Design review of a nanobody against a Salvia dirigent protein

The starting design is a 119-residue nanobody that rests all three CDR loops on the strands and adjoining loops of a Salvia dirigent protein. All structures and binding changes here come from computation, and none has been checked by experiment.

Target sequence, possibly a single domain: MVLCNGSSLNKKATFRVYLQEILSGPNATLYEVARANITSVSPTNFGQFLVGDDFVTTTPDPNSMRLGRTQGFVAFSDLDELAIALTFTFIFTDGPYRGSSLTIAGRKLVLGKNQEIPIIGGTGGFRLAQGYTISNLVASTPISVTFMYDFFVV

Starting nanobody: EVQLVESGGGVVQPGGSLRLSCAASGSISFILNMAWYRQAPGKQRELVALIWSTGNIDSADSVKGRFTISRVNAKDTVYLQMNSLRPEDTALYYCYMRRFSGIRMTDYWGQGTLVTVSS

Numbering runs sequentially along each chain, without an antibody scheme, and all mutations are in the nanobody. CDR1 lies against target Pro43, Leu82, Leu111 and Leu137, while CDR2 covers target Leu137 to Ala139 and reaches Lys113. CDR3 spreads over a largely nonpolar surface and hydrogen-bonds to target Asn45 and Ser140.

Trial 1 makes Asn56→Tyr and Ile103→Leu. Asn56 grazes target Lys113, and Ile103 rests on target Gln48, Leu50 and Phe76. The result is a predicted loss. Tyr56 finds no lasting partner, Leu103 shifts to target Leu23, Leu30 and Leu50, and the binder's Ser101 loses its bond to target Asn45. A resettled CDR3 may be the cost.

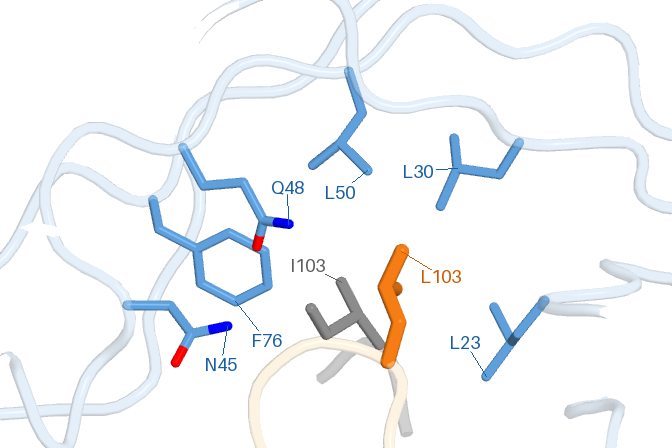
Ile103→Leu near target Leu30, Leu50 and Phe76, with the old side chain gray, the new one orange and target residues blue. Each close-up shows one of several predicted models, with close polar atoms joined by dashes; only those that persist from model to model count as bonds in the text.

Trial 2 pairs Asn33→Arg with Phe100→Leu. Asn33 brushes target Ser140, while Phe100 in CDR3 sits among target Leu23, Val110, Leu111, Leu137 and Val145. The modelled interaction gets much weaker, and no reliable pose emerges. Leucine may underfill this hydrophobic patch, or arginine may crowd the interface.

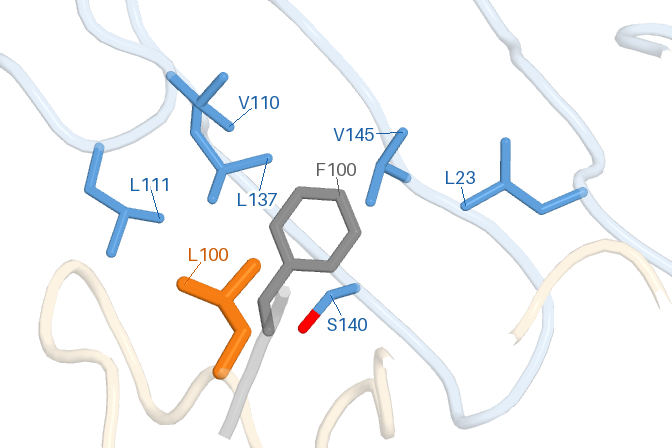
Phe100→Leu among target Leu23, Val110 and Leu111.

Trial 3 combines Phe30→Leu, Gly102→Ser and Ile103→Pro. Phe30 touches target Pro43 and Leu82, Gly102 skims the surface, and Ile103 lies on the target's Leu50 patch. The variant comes out far behind in the prediction. Ser102 bonds to target Gln48, but Pro103 reaches only target Ser24, and the binder's Phe100 leaves target Val110, Leu111 and Leu137. Lost nonpolar packing probably outweighs the new bond.

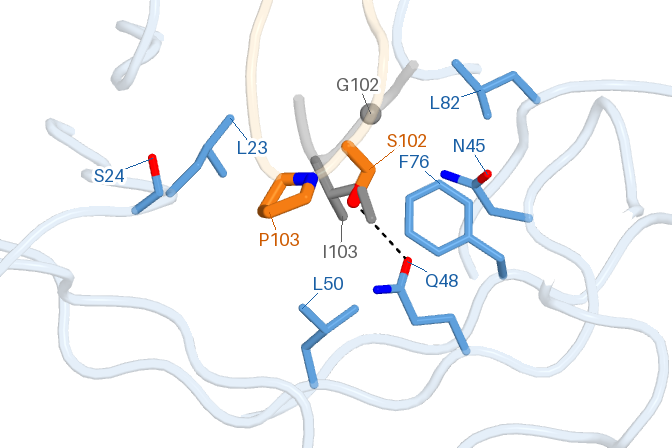
Ile103→Pro and Gly102→Ser near target Ser24, Gln48 and Leu50.

Trial 4 makes Leu32→Ile and Asp107→Glu. Leu32 in CDR1 spans target Leu111 and Leu137, and Asp107 grazes target Pro142. A large predicted loss follows. Glu107 stays marginal, while both Ile32 and the binder's Phe100 lose target Leu137, suggesting that side-chain branching matters here.

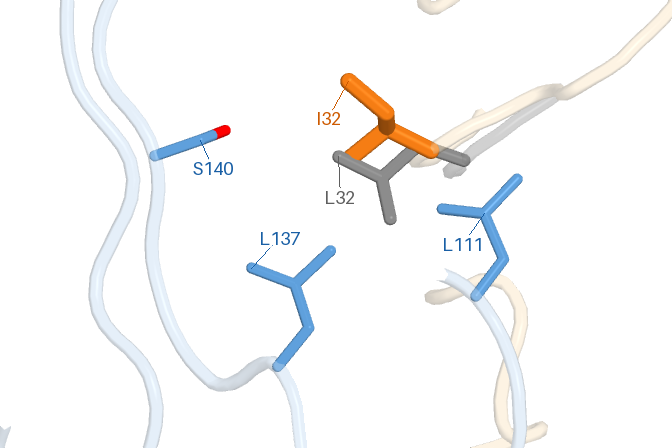
Leu32→Ile beside target Leu111, Leu137 and Ser140.

Trial 5 brings Ser29→Arg, Phe30→Asn and Ile103→Leu. Ser29 has no stable contact, Phe30 meets target Pro43 and Leu82, and Ile103 meets target Gln48, Leu50 and Phe76. The variant is predicted to bind more tightly and replaces the start as the working design. Arg29 lies on target Pro43 and bonds to the Asp80 backbone, while Asn30 bonds to the target's Pro43 backbone and retains Leu82. Leu103 makes the same contacts as in trial 1, so the polar CDR1 pair is the likelier source of the gain, though it is not isolated.

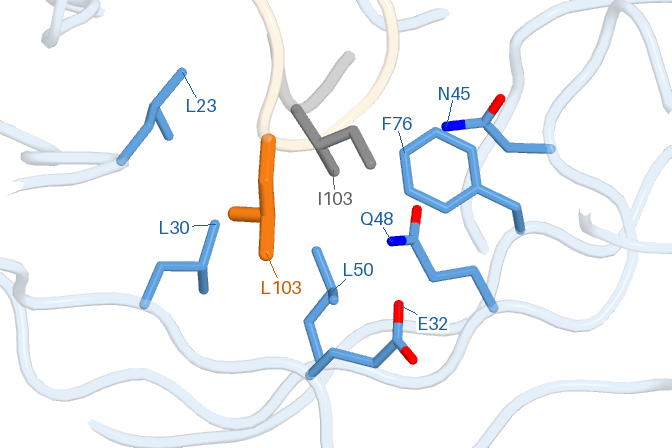
Ile103→Leu near target Leu23, Leu30 and Leu50.

Trial 6 tries Ile31→Leu, Thr54→Ser and Ser101→Pro. Thr54 leans on target Lys113, while Ile31 and Ser101 graze target Leu111 and Asn45 respectively. By the model, this variant is much less likely to bind. Ser54 keeps its partner and Pro101 makes a backbone bond to target Asn45, but the binder's Asn30 loses its bond to target Pro43. Such modest shifts do not readily explain the size of the drop.

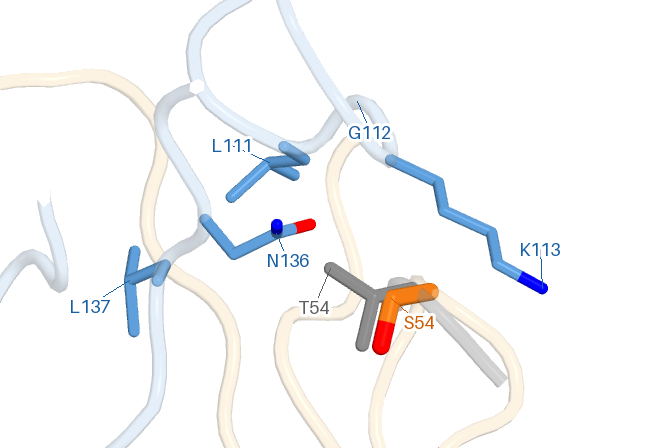
Thr54→Ser near target Lys113, Asn136 and Leu137.

Trial 7 makes Trp52→Phe, Thr54→Pro and Gly102→Ser. Trp52 covers target Leu137 to Ala139, Thr54 touches target Lys113, and Gly102 skims target Gln48 and Phe76. The predicted loss is large, with no dependable pose. Proline may distort CDR2, or serine may crowd CDR3.

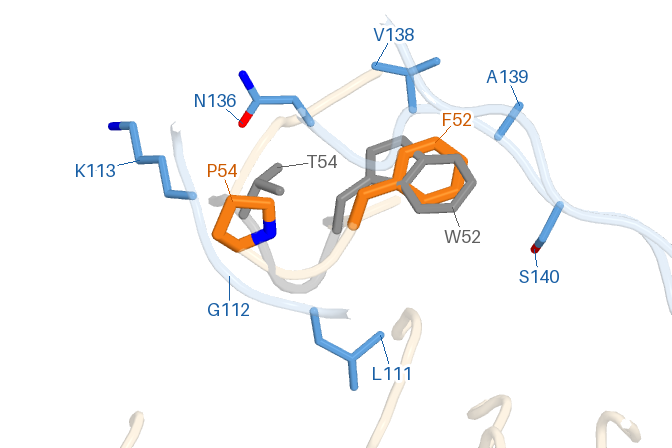
Trp52→Phe and Thr54→Pro near target Lys113, Val138 and Ala139.

Trial 8 combines Thr54→Ser, Phe100→Asp and Leu103→Glu. Thr54 meets target Lys113, while Phe100 and Leu103 occupy the target's leucine-rich surface. The modelled interaction gets far weaker, and the binder cannot be placed with confidence. Burying carboxylates against nonpolar side chains is probably costly.

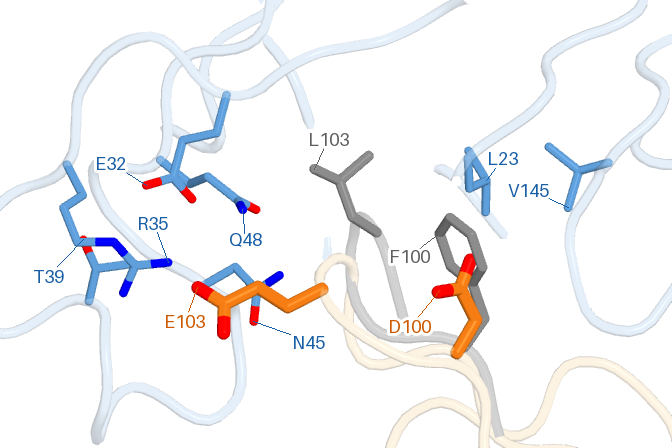
Phe100→Asp and Leu103→Glu, laid onto the earlier design's pose, near target Leu23, Gln48 and Val145.

Trial 9 pairs Leu32→His with Arg98→Asn. Leu32 touches target Leu111, Leu137 and Ser140, and Arg98 in CDR3 bonds to target Ser140 while lying along Thr141 and Pro142. The pair falls far behind in the prediction, without a trustworthy pose. Histidine may be too polar, or asparagine too short.

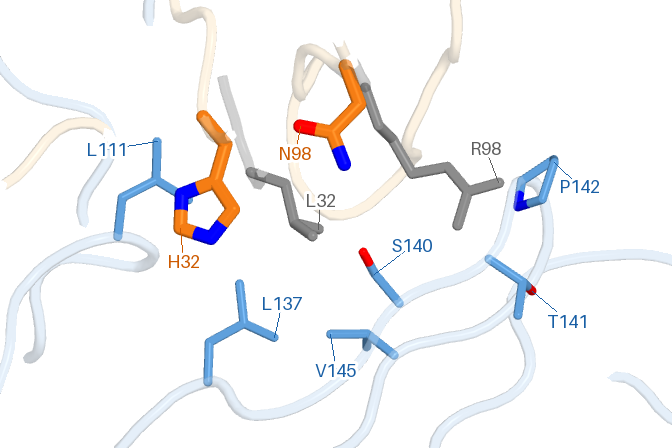
Leu32→His and Arg98→Asn near target Leu137, Ser140 and Pro142.

Trial 10 makes Arg98→Gln, Leu103→Ile and Met105→Ser. Arg98 holds target Ser140 to Pro142, Leu103 sits on target Leu23, Leu30 and Leu50, and Met105 covers target Pro142 and Val145. The variant is predicted to bind much more weakly. Its pose is uncertain, but shorter side chains at 98 and 105 could leave target Pro142 uncovered.

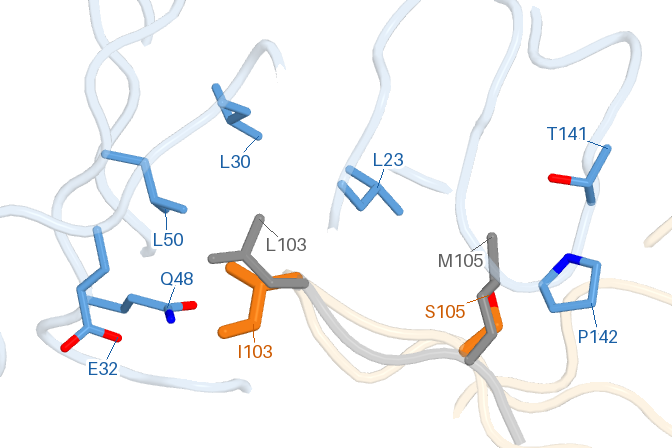
Leu103→Ile and Met105→Ser near target Leu23, Leu50 and Pro142.

Trial 11 tries Trp52→Phe, Gly55→Asp and Ser101→Gly. Trp52 lies on target Leu137 to Ala139, Gly55 has no regular partner, and Ser101 brushes target Asn45. This is a predicted gain, and all three mutations enter the working design. Phe52 keeps the strand contacts, Asp55 forms a salt bridge with target Lys113, and the Gly101 backbone bonds to target Asn45. The binder's Thr54 also bonds to the target's Leu137 backbone. Adding polar links while keeping an aromatic ring plausibly explains the result.

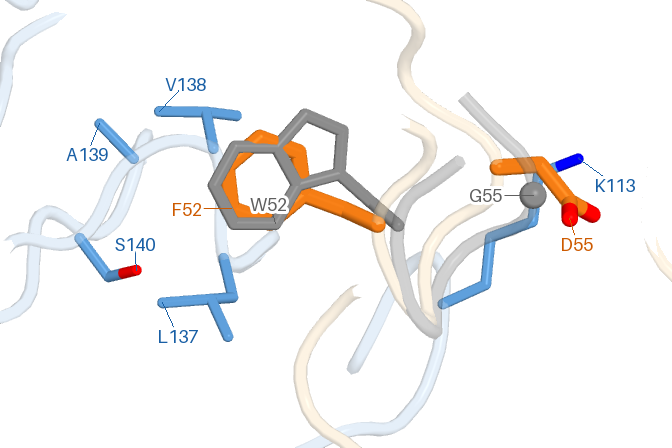
Trp52→Phe and Gly55→Asp near target Lys113, Leu137 and Val138.

Trial 12 combines Arg29→Phe, Phe52→Arg and Arg98→Gln. The old residues contact target Pro43, Leu137 to Ala139, and Ser140 to Pro142 respectively. Binding is much less likely, by the model. Phe29 retains target Pro43, but Arg52 only grazes target Val138, and Gln98 keeps just the bond to target Ser140. Lost packing along this strand is the likely cause.

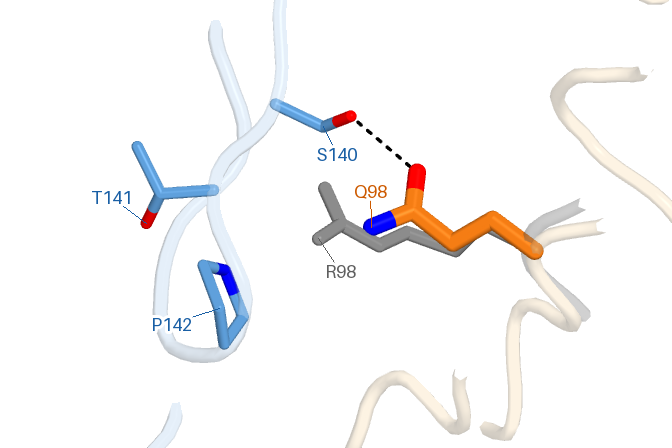
Arg98→Gln beside target Ser140, Thr141 and Pro142.

Trial 13 makes Phe52→Leu, Thr54→Glu and Leu103→Phe. Phe52 and Thr54 hold the target strand around Leu137, and Leu103 meets target Leu23, Leu30 and Leu50. The prediction puts it far behind and yields no firm pose. CDR2 may lose its fit, or Phe103 may be too bulky.

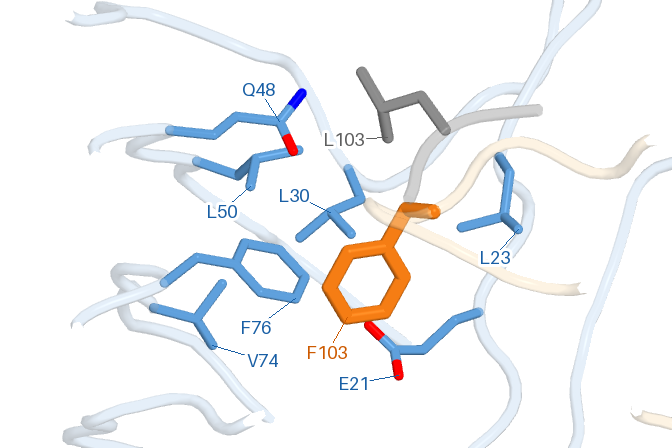
Leu103→Phe among target Leu23, Leu30 and Leu50.

Trial 14 brings Phe52→Pro, Asn56→Ser and Phe100→Leu. Phe52 covers the target's Leu137 strand, Asn56 skims it, and Phe100 contacts target Phe76, Leu82, Val110 and Leu111. The modelled interaction weakens sharply. Pro52 and Ser56 make no lasting contact, and Leu100 only brushes its patch, suggesting that the rings fill space these smaller residues cannot.

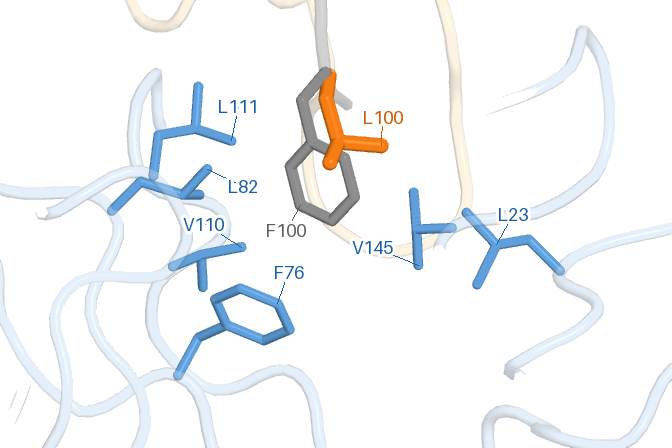
Phe100→Leu near target Phe76, Leu82, Val110 and Leu111.

Trial 15 pairs Leu32→Phe with Asn56→Gly. Leu32 rests on target Leu111, Leu137 and Ser140, and Asn56 grazes target Leu137 and Val138. The outcome is a large predicted loss. Phe32 adds target Ala139, but the binder's Phe52 loses target Leu137 and Val138. The larger ring may displace CDR2, or glycine may loosen it.

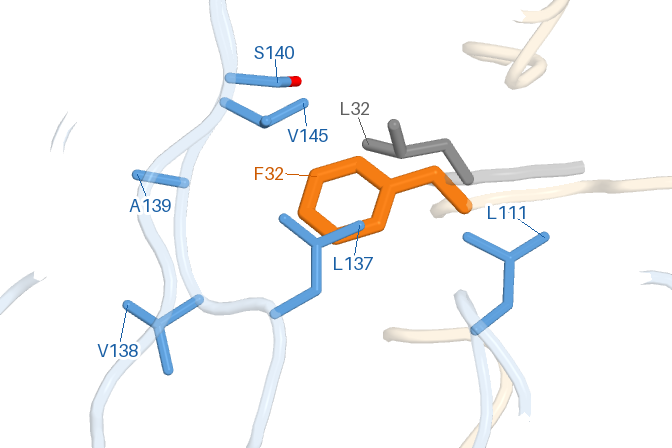
Leu32→Phe beside target Leu111, Leu137 and Ala139.

Trial 16 tries Arg29→Ala, Leu32→Trp and Phe52→Ile. Arg29 touches target Pro43, while Leu32 and Phe52 share the target's Leu137 strand. The variant is predicted to bind far more weakly. Trp32 spreads along the strand and bonds to target Ser140, yet Ala29 disengages, Ile52 hardly reaches, and the binder's Thr54 loses target Leu137. Again, bulk at 32 may come at CDR2's expense.

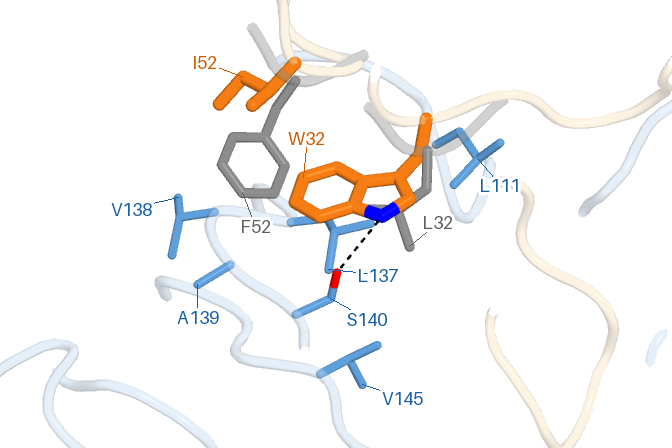
Leu32→Trp and Phe52→Ile near target Leu137, Val138 and Ser140.

Trial 17 makes Asn56→Tyr and Met105→Leu. Asn56 brushes target Leu137 and Val138, and Met105 rests on target Pro142. The variant comes out ahead in the prediction, and both mutations join the working design. Tyr56 lies against target Asn136, Val138 and Met148, while Leu105 contacts target Leu23, Pro142 and Ile143. Broader packing probably accounts for the gain. Tyr56 has no stable partner in trial 1, so its fit may depend on the intervening CDR2 mutations.

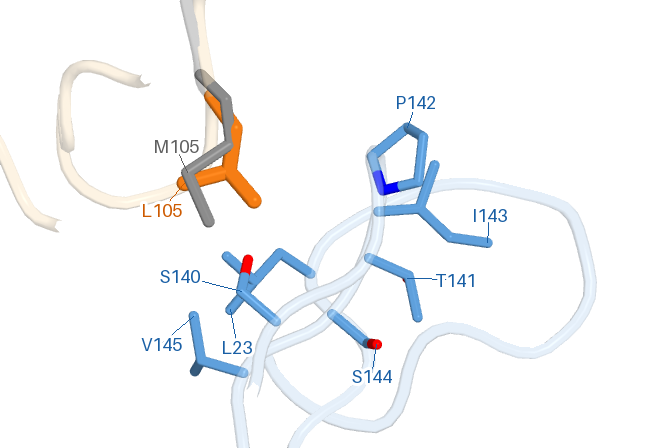
Met105→Leu near target Leu23, Pro142 and Ile143.

The best design carries the mutations of trials 5, 11 and 17 and is predicted to bind much more tightly than the start, with a confidently modelled interface.

Final nanobody: EVQLVESGGGVVQPGGSLRLSCAASGSIRNILNMAWYRQAPGKQRELVALIFSTDYIDSADSVKGRFTISRVNAKDTVYLQMNSLRPEDTALYYCYMRRFGGLRLTDYWGQGTLVTVSS

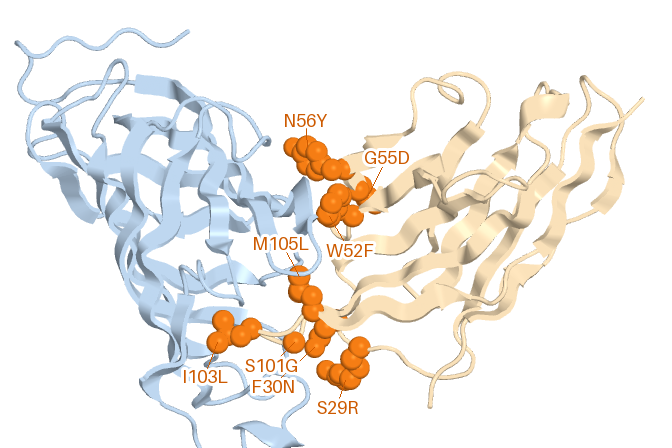
The final complex, with the target pale blue, the binder pale orange and side chains that differ from the start as orange spheres.

The predictions favor a closely fitted hydrophobic core. That means an aromatic ring at binder position 52 over target Leu137 to Ala139, Phe100 against target Val110 and Leu111, and Leu32 between target Leu111 and Leu137. Aliphatic residues at 103 and 105 suit the target's Leu50 and Pro142 patches, and Tyr56 can extend the packing to target Met148. Around this core they favor specific polar links: Arg98 to target Ser140, Asp55 to target Lys113, Asn30 and Thr54 to the target backbone, and the Gly101 backbone to target Asn45.

Every trial changes several residues, so individual preferences remain inferences. With that limit, the predictions argue against replacing the rings at 52 or 100 with nonaromatic side chains, reshaping or enlarging Leu32, shortening Arg98, replacing Thr54 or Gly102, and putting proline or a negative charge at 103.